The binder covers a mostly helical surface, with a short loop between helices, on a DUF2795 domain-containing protein from Microbacterium. The sequence used here may be just one domain of that protein. All structures are predicted, and every binding outcome is computed from them rather than measured.

The target sequence: MTASVSRLDRFLAGMEYPATTDDLVREATRDGLSDEDLAVLDALPAARFDSSFDVRRAMVARHELIAA

The starting design, an antibody Fv: VH: EVQLVESGGGLVQPGGSLRLSCAASGFTDDYNLMHWVRQAPGKGLEWVASILLNRGHTYYADSVKGRFTISADTSKNTAYLQMNSLRAEDTAVYYCARLTVDIISGWIDEYWGQGTLVTVSS VL: DIQMTQSPSSLSASVGDRVTITCRASQSIDRNLAWYQQKPGKAPKLLIYSASSLASGVPSRFSGSRSGTDFTLTISSLQPEDFATYYCQQSRNGSSFSRTFGQGTKVEIK

Here is the predicted structure of the unmutated complex.
């Protein structure tokens, strides 16, 4: 179901790191990502991320916390 | 249960000011993209302003830029629309709306208040 | 700056009919289009987001599709509660963050 790279994934790969959560939301808005994608980024804790891997790891962790 | 309640509408003369409030309760999601949307009597919908509550980014329709200011007080779980230099064409029912996303399921929903009437007439 | 041209402005239909409403964007909005339903005296209700995704709790008789800048809302079998006014809305983000609604389509009982 993730046979193709999502628009959010492409955005994260193209960001300059390190990036804060605010940087991610600001740049994603400027790049025209959907309200759905912005909501996902906005839900991340305030943090500084060193890579797209770290952002995705935080997204998974946030998902697991909500699911608990 | 999720609720949005607008208040602050009323009758005002052209050039006057009003402050609308949108009180939120029952929200459990962290995402807070809120909108003000208005509807003139017998007319369609018109977007007015938006705010990302967590980051404070604000956006305005060209028709209201410089006259309206959207803001929020997260401690009161309330968003505001300060409307200055009001004109007859600002007469409308004003709705607040809030987008929610269930990150687990990916479902999107949007909650709306019942609206508050603003009448700008001499 | 993005205009949404919605058609028709009104239509008459019977319960059970298939209903189609269209919107055309004046420039590309990718898939950033929503459909709303509004009944008299009530706030709008989100039906479809991202051109074709159903919002929470929306019956499967509603569907959305996109072909380029042309967007379609379809009600496969009209129900009594579906008589309402329908609006499309573009929700482009970017440096020119904007939201634009179509003019609306009133769906009336025939």
């Amino acid at each position: 179901m993730t046979a193709s790279v999502s628009r959010l994934d492409r955005f994260l790969a193209g960001m300059e790191y390190p990036a804060t959560t605010d940087d991610l939301v600001r740049e994603a808005t400027r790049d025209g990502l959907s309200d759905e994608d912005l909501a996902v980024l906005d839900a991340l804790p305030a943090a500084r991320f060193d890579s797209s891997f770290d952002v995705r790891r935080a997204m998974v962790a946030r998902h697991e916390l909500i699911a608990a | 249960e999720v609720q949005l309640v607008e208040s602050g509408g009323g009758l005002v003369q052209p050039g006057g000011s009003l402050r609308l409030s949108c009180a939120a309760s029952g929200f459990t999601d962290d995402y807070n993209l809120m909108h003000w949307v208005r509807q003139a009597p017998g007319k369609g919908l018109e977007w007015v302003a938006s705010i990302l509550l967590n980051r404070g980014h604000t956006y305005y329709a060209d028709s209201v830029k410089g006259r309206f200011t959207i803001s929020a007080d997260t401690s009161k779980n309330t968003a505001y629309l300060q409307m200055n230099s009001l004109r007859a064409e600002d007469t409308a029912v004003y709705y607040c709306a809030r987008l929610t996303v269930d990150i687990i399921s990916g479902w999107i929903d949007e909650y709306w208040g019942q609206g508050t009437l603003v009448t700008v007439s001499s | 700056d993005i205009q949404m041209t919605q058609s028709p402005s009104s239509l008459s239909a019977s319960v059970g009919d298939r209903v189609t409403i269209t919107c055309r964007a004046s420039q590309s909005i990718d898939r950033n289009l929503a459909w709303y339903q509004q009944k008299p005296g009530k706030a709008p209700k989100l039906l479809i987001y991202s051109a074709s995704s159903l919002a929470s709790g929306v019956p499967s008789r509603f569907s959305g599709s996109r072909s380029g800048t042309d967007f379609t809302l379809t009600i496969s079998s009209l129900q009594p509660e579906d008589f309402a006014t329908y609006y499309c809305q573009q929700s482009r983000n970017g440096s020119s963050f904007s939201r634009t609604f179509g003019q609306g389509t009133k769906v009336e009982i025939k």

Numbering runs sequentially along each chain. Binder residues are marked VH or VL, and unmarked residues belong to the target. Each step makes one mutation in the best design so far and is compared with that design.

Quick sanity check on VL D30T: gain, loss, or wash? A predicted loss. VL Asp30, in CDR-L1, forms a salt bridge with Arg7. Neutral threonine cannot replace that charge pairing, which may be why the mutant has no reliably modelled complex.

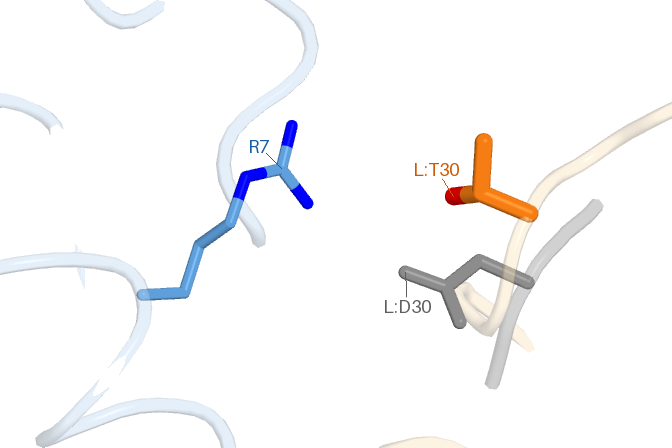
VL D30T beside Arg7, with the old side chain in gray, the new one in orange and target residues in blue. These views use one predicted model apiece and draw its polar contacts as dashes; the text counts only contacts that most of the models share.

Suppose VH H57Q were present. Would this Fv become a poorer binder? Yes, the prediction is a poorer one. VH His57, in CDR-H2, rests against Arg26, and with glutamine the binding arrangement becomes uncertain. A flat ring probably suits this spot better than a flexible amide.

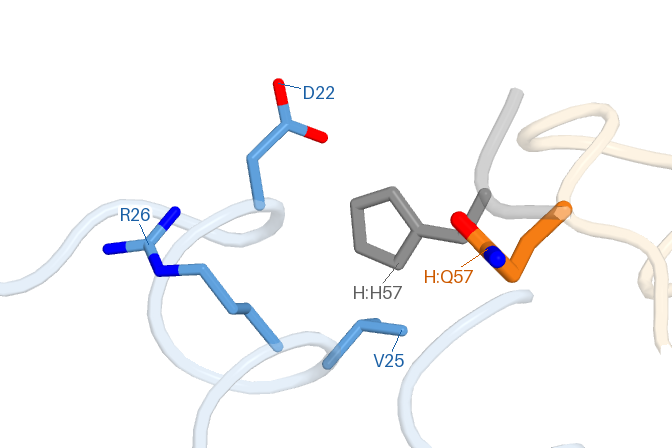
VH H57Q with Asp22, Val25 and Arg26.

Would VL N93F disrupt binding to the target? Yes, binding is predicted to suffer. VL Asn93, in CDR-L3, lies against Gly32 and hydrogen-bonds to Asp35 and the Leu33 backbone. Phenylalanine is bulkier and its ring cannot make those bonds, a likely reason that no trustworthy complex emerges.

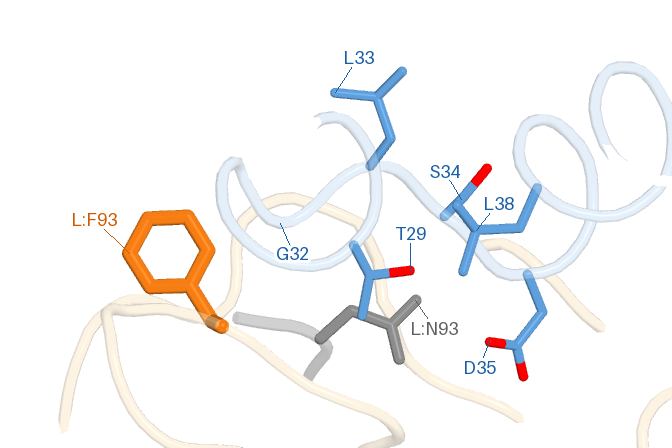
VL N93F laid onto the earlier design's pose, with Thr29, Gly32, Leu33, Asp35 and Leu38.

Is VH H57F a gain, a loss, or a wash? A predicted gain. Where histidine meets only Arg26, phenylalanine covers Asp22, Val25 and Arg26. Its nonpolar ring plausibly fits well over the valine and the carbon portions of the charged side chains. VH Tyr31 also picks up contacts with Ala43 and Ile66. This mutation is carried forward.

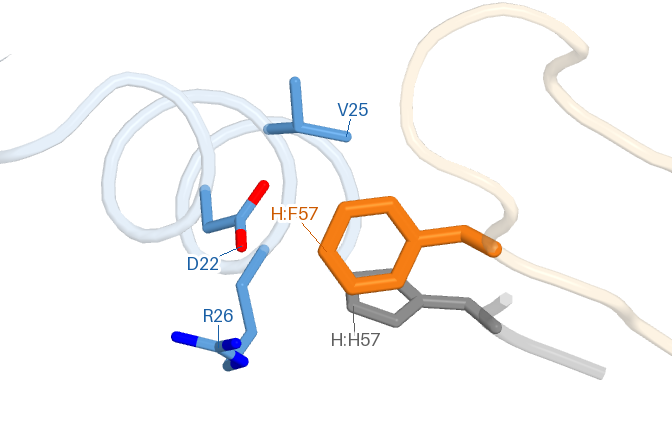
VH H57F with Asp22, Val25 and Arg26.

Suppose VH I108T were present. Would binding weaken? No, it is predicted to be about as good as before. In CDR-H3, threonine sits against Glu36 just as isoleucine does. Elsewhere, VH Tyr59 loses Thr29 and VH Ile103 loses Ile66, apparently at little net cost. With no advantage shown, isoleucine stays.

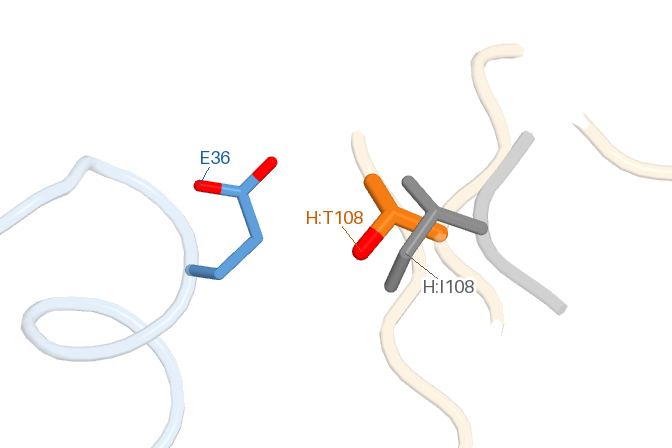
VH I108T beside Glu36.

Would VL G94L disrupt binding? Yes, the modelled binding is weaker. VL Gly94, in CDR-L3, makes a backbone-to-backbone hydrogen bond with Thr29, whereas leucine holds no lasting contact. VL Asn93 loses its bond to Asp35, and VL Arg92 comes close to the similarly charged Arg7. New contacts with Gly32 and Thr29 from other VL residues evidently do not compensate. The loop may need glycine's small size or backbone freedom.

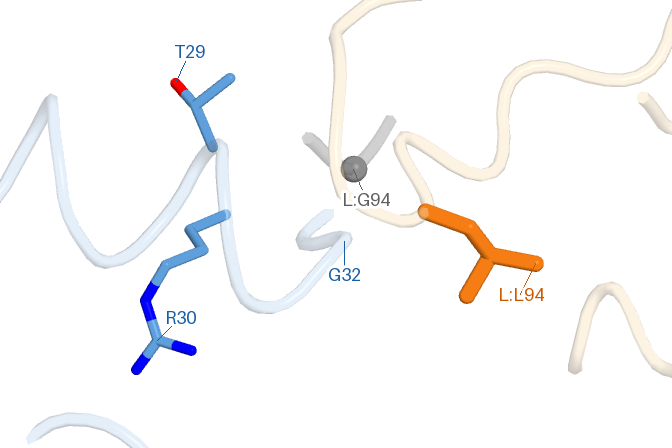
VL G94L with Thr29, Arg30 and Gly32.

Quick check on VH L52I: gain, loss, or wash? The prediction is a gain. In CDR-H2, leucine presses against Leu38 and Asp42, while isoleucine only grazes Val25, Thr29 and Asp42, so its own contacts do not explain the result. VH Tyr31, in CDR-H1, trades Ala43 and Ile66 for Leu38, Asp42 and a hydrogen bond to Asp35. Moving the side-chain branch may make room for the tyrosine. The mutation joins VH H57F in the best design so far.

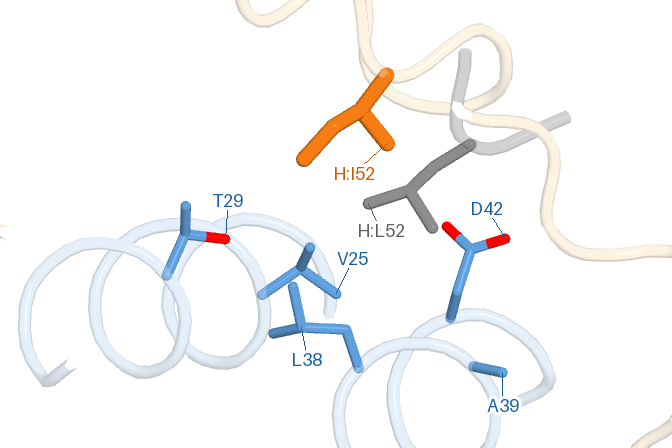
VH L52I with Val25, Thr29, Leu38, Ala39 and Asp42.

Suppose VL G94R were present. Would this be a poorer binder? Yes, a far poorer one in the prediction. Glycine's backbone bond to Thr29 gives way to a glancing contact between arginine and Asp31, and the Fv shifts on the target. VL Asn93 loses Gly32 and the Leu33 backbone, and VH Tyr31 loses its bond to Asp35. As with leucine, a large side chain seems to unseat the loop.

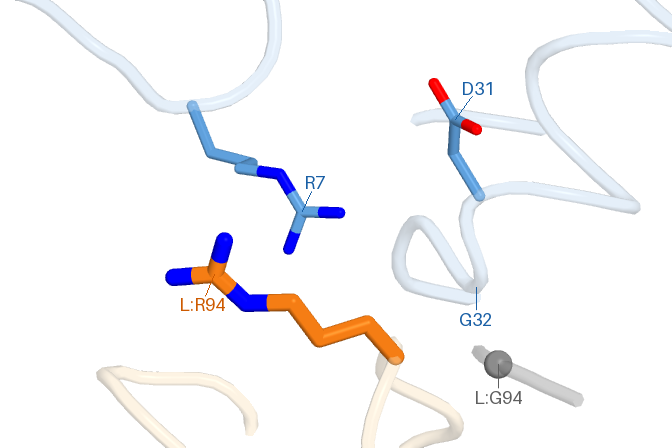
VL G94R with Arg7, Asp31 and Gly32, the old binder laid onto the new pose.

Would VH D29F disrupt binding? No, predicted binding looks undisturbed. Neither aspartate nor phenylalanine keeps a consistent target contact at this CDR-H1 position, which probably explains why such different chemistry matters so little. The mutation is not kept.

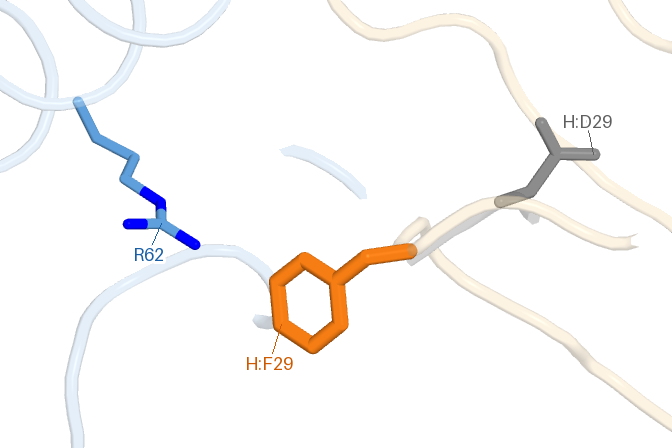
VH D29F with Arg62.

Gain, loss, or wash for VH R55T? A large predicted loss. VH Arg55, in CDR-H2, forms salt bridges with Asp22 and Asp42 and hydrogen-bonds to the Asp42 backbone. Threonine still touches Asp22 and Val25 and hydrogen-bonds to Asp42, but both salt bridges vanish. VH Tyr31 also loses Leu38, Asp42 and its bond to Asp35. A long, positive side chain appears to matter between these aspartates.

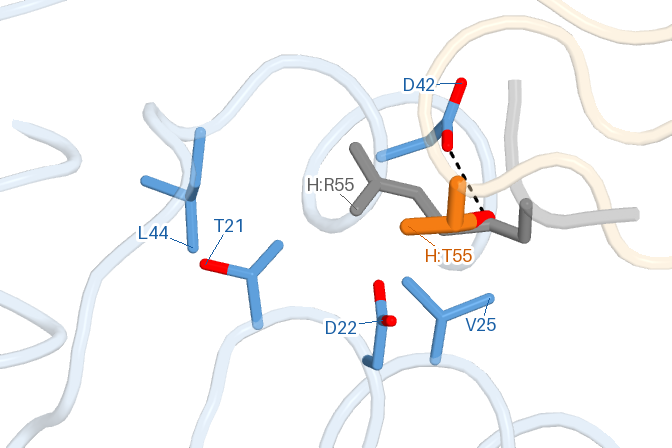
VH R55T with Thr21, Asp22, Val25, Asp42 and Leu44.

Suppose VH I108T were present now, alongside VH Ile52. Would the Fv become a poorer binder? Yes, it is expected to. Isoleucine lies against Glu36, but this time threonine hardly reaches it. VH Tyr31 loses its bond to Asp35, and VH Ile103 loses Ala39. The earlier design has no such tyrosine bond to lose, which may be why it tolerates the same mutation.

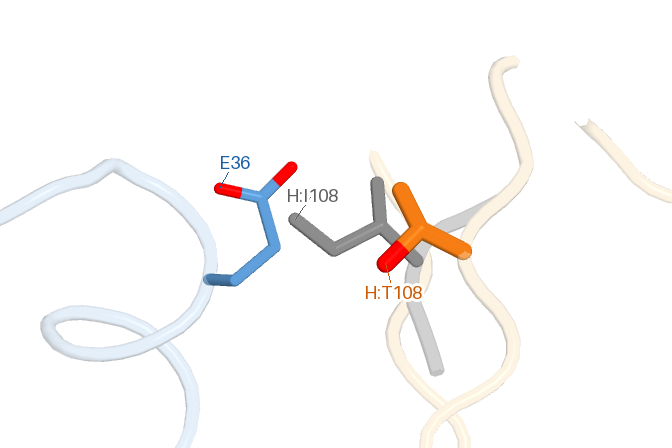
VH I108T beside Glu36, the old binder laid onto the new pose.

Would VH F57W disrupt binding? Yes, predicted binding falls sharply. Tryptophan retains phenylalanine's contacts with Val25 and Arg26 but not Asp22, and the bond from VH Tyr31 to Asp35 disappears. Taken with histidine and glutamine, this suggests that the site prefers a nonpolar ring of moderate size, and that a double ring is too large.

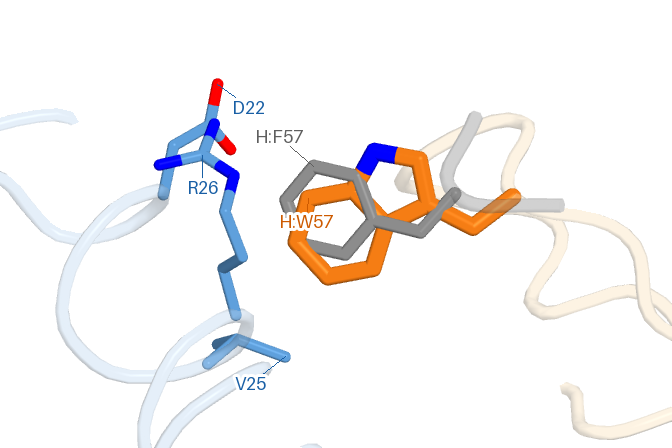
VH F57W with Asp22, Val25 and Arg26.

Quick sanity check on VL F97W: gain, loss, or wash? A predicted wash. VL Phe97, in CDR-L3, leans on Thr29, and tryptophan only brushes it. The larger ring seems to be tolerated without adding anything useful, so phenylalanine stays.

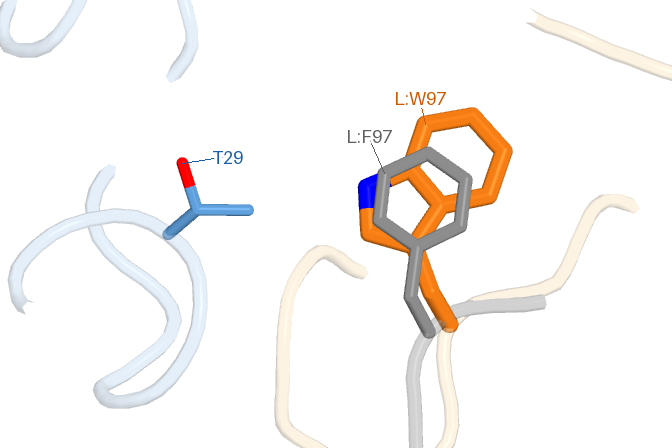
VL F97W beside Thr29.

Suppose VH L33R were present. Would binding weaken? Yes, it is predicted to be far weaker. VH Leu33, in CDR-H1, makes only light contact with Asp35. Arginine could in principle pair with that aspartate, but the mutant yields no dependable structure of the complex. Crowding is one possibility, since VH Tyr31 and VL Asn93 already bond to Asp35.

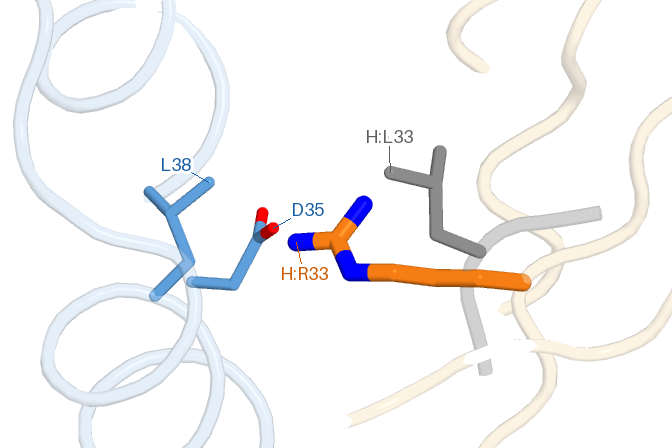
VH L33R laid onto the earlier design's pose, with Asp35 and Leu38.

Would VH I108H disrupt binding? No, it enhances predicted binding. Histidine keeps isoleucine's close contact with Glu36 and adds a hydrogen bond to it. Threonine makes no such bond in either design, so polarity alone seems insufficient: the donor probably needs enough reach to meet the carboxylate. This mutation is kept.

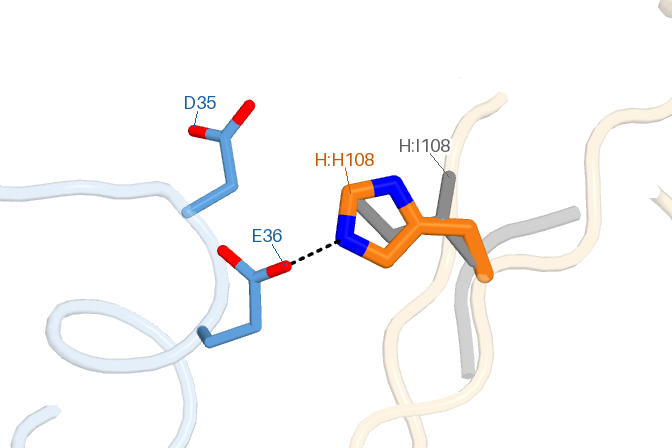
VH I108H with Asp35 and Glu36.

The best design overall carries VH L52I, VH H57F and VH I108H. It is predicted to bind far better than the starting design, and its interface is modelled with confidence.

Its sequence: VH: EVQLVESGGGLVQPGGSLRLSCAASGFTDDYNLMHWVRQAPGKGLEWVASIILNRGFTYYADSVKGRFTISADTSKNTAYLQMNSLRAEDTAVYYCARLTVDIISGWHDEYWGQGTLVTVSS VL: DIQMTQSPSSLSASVGDRVTITCRASQSIDRNLAWYQQKPGKAPKLLIYSASSLASGVPSRFSGSRSGTDFTLTISSLQPEDFATYYCQQSRNGSSFSRTFGQGTKVEIK

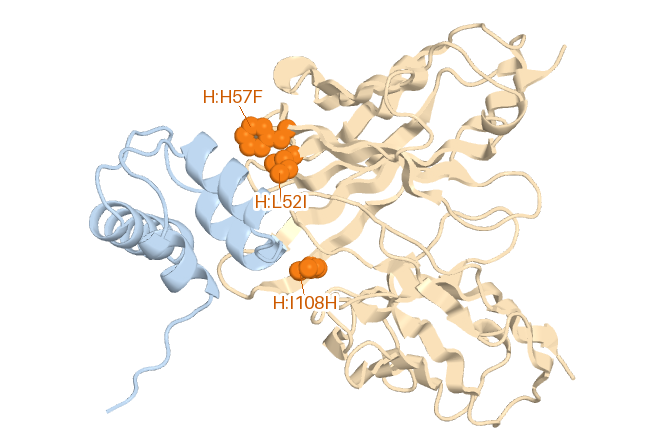
The whole final complex, with the target in pale blue, the binder in pale orange and the side chains that differ from the start as orange spheres.

On this target, the predictions favor well-placed partners for the acidic residues. That means arginine at VH 55 between Asp22 and Asp42, histidine at VH 108 for Glu36, and hydrogen bonds to Asp35 from VH Tyr31 and VL Asn93. VH Tyr31 is never mutated, but every step that breaks its bond fares worse. Arg7 appears to want the negative charge of VL Asp30.

Shape matters too. The predictions favor phenylalanine at VH 57 over Asp22, Val25 and Arg26, isoleucine over leucine at VH 52, and glycine at VL 94, whose backbone meets Thr29. VH Val101, VH Ile103 and VH Ile104 supply nonpolar contacts around Ala39, Val40 and Ile66, though no step tests them.

The changes to avoid, by these predictions, are bulk at VL 93 or VL 94, glutamine or tryptophan at VH 57, arginine at VH 33, and threonine at VH 55, VL 30 or, once VH Ile52 is present, VH 108. Larger aromatic side chains at VH 29 and VL 97 appear to offer nothing.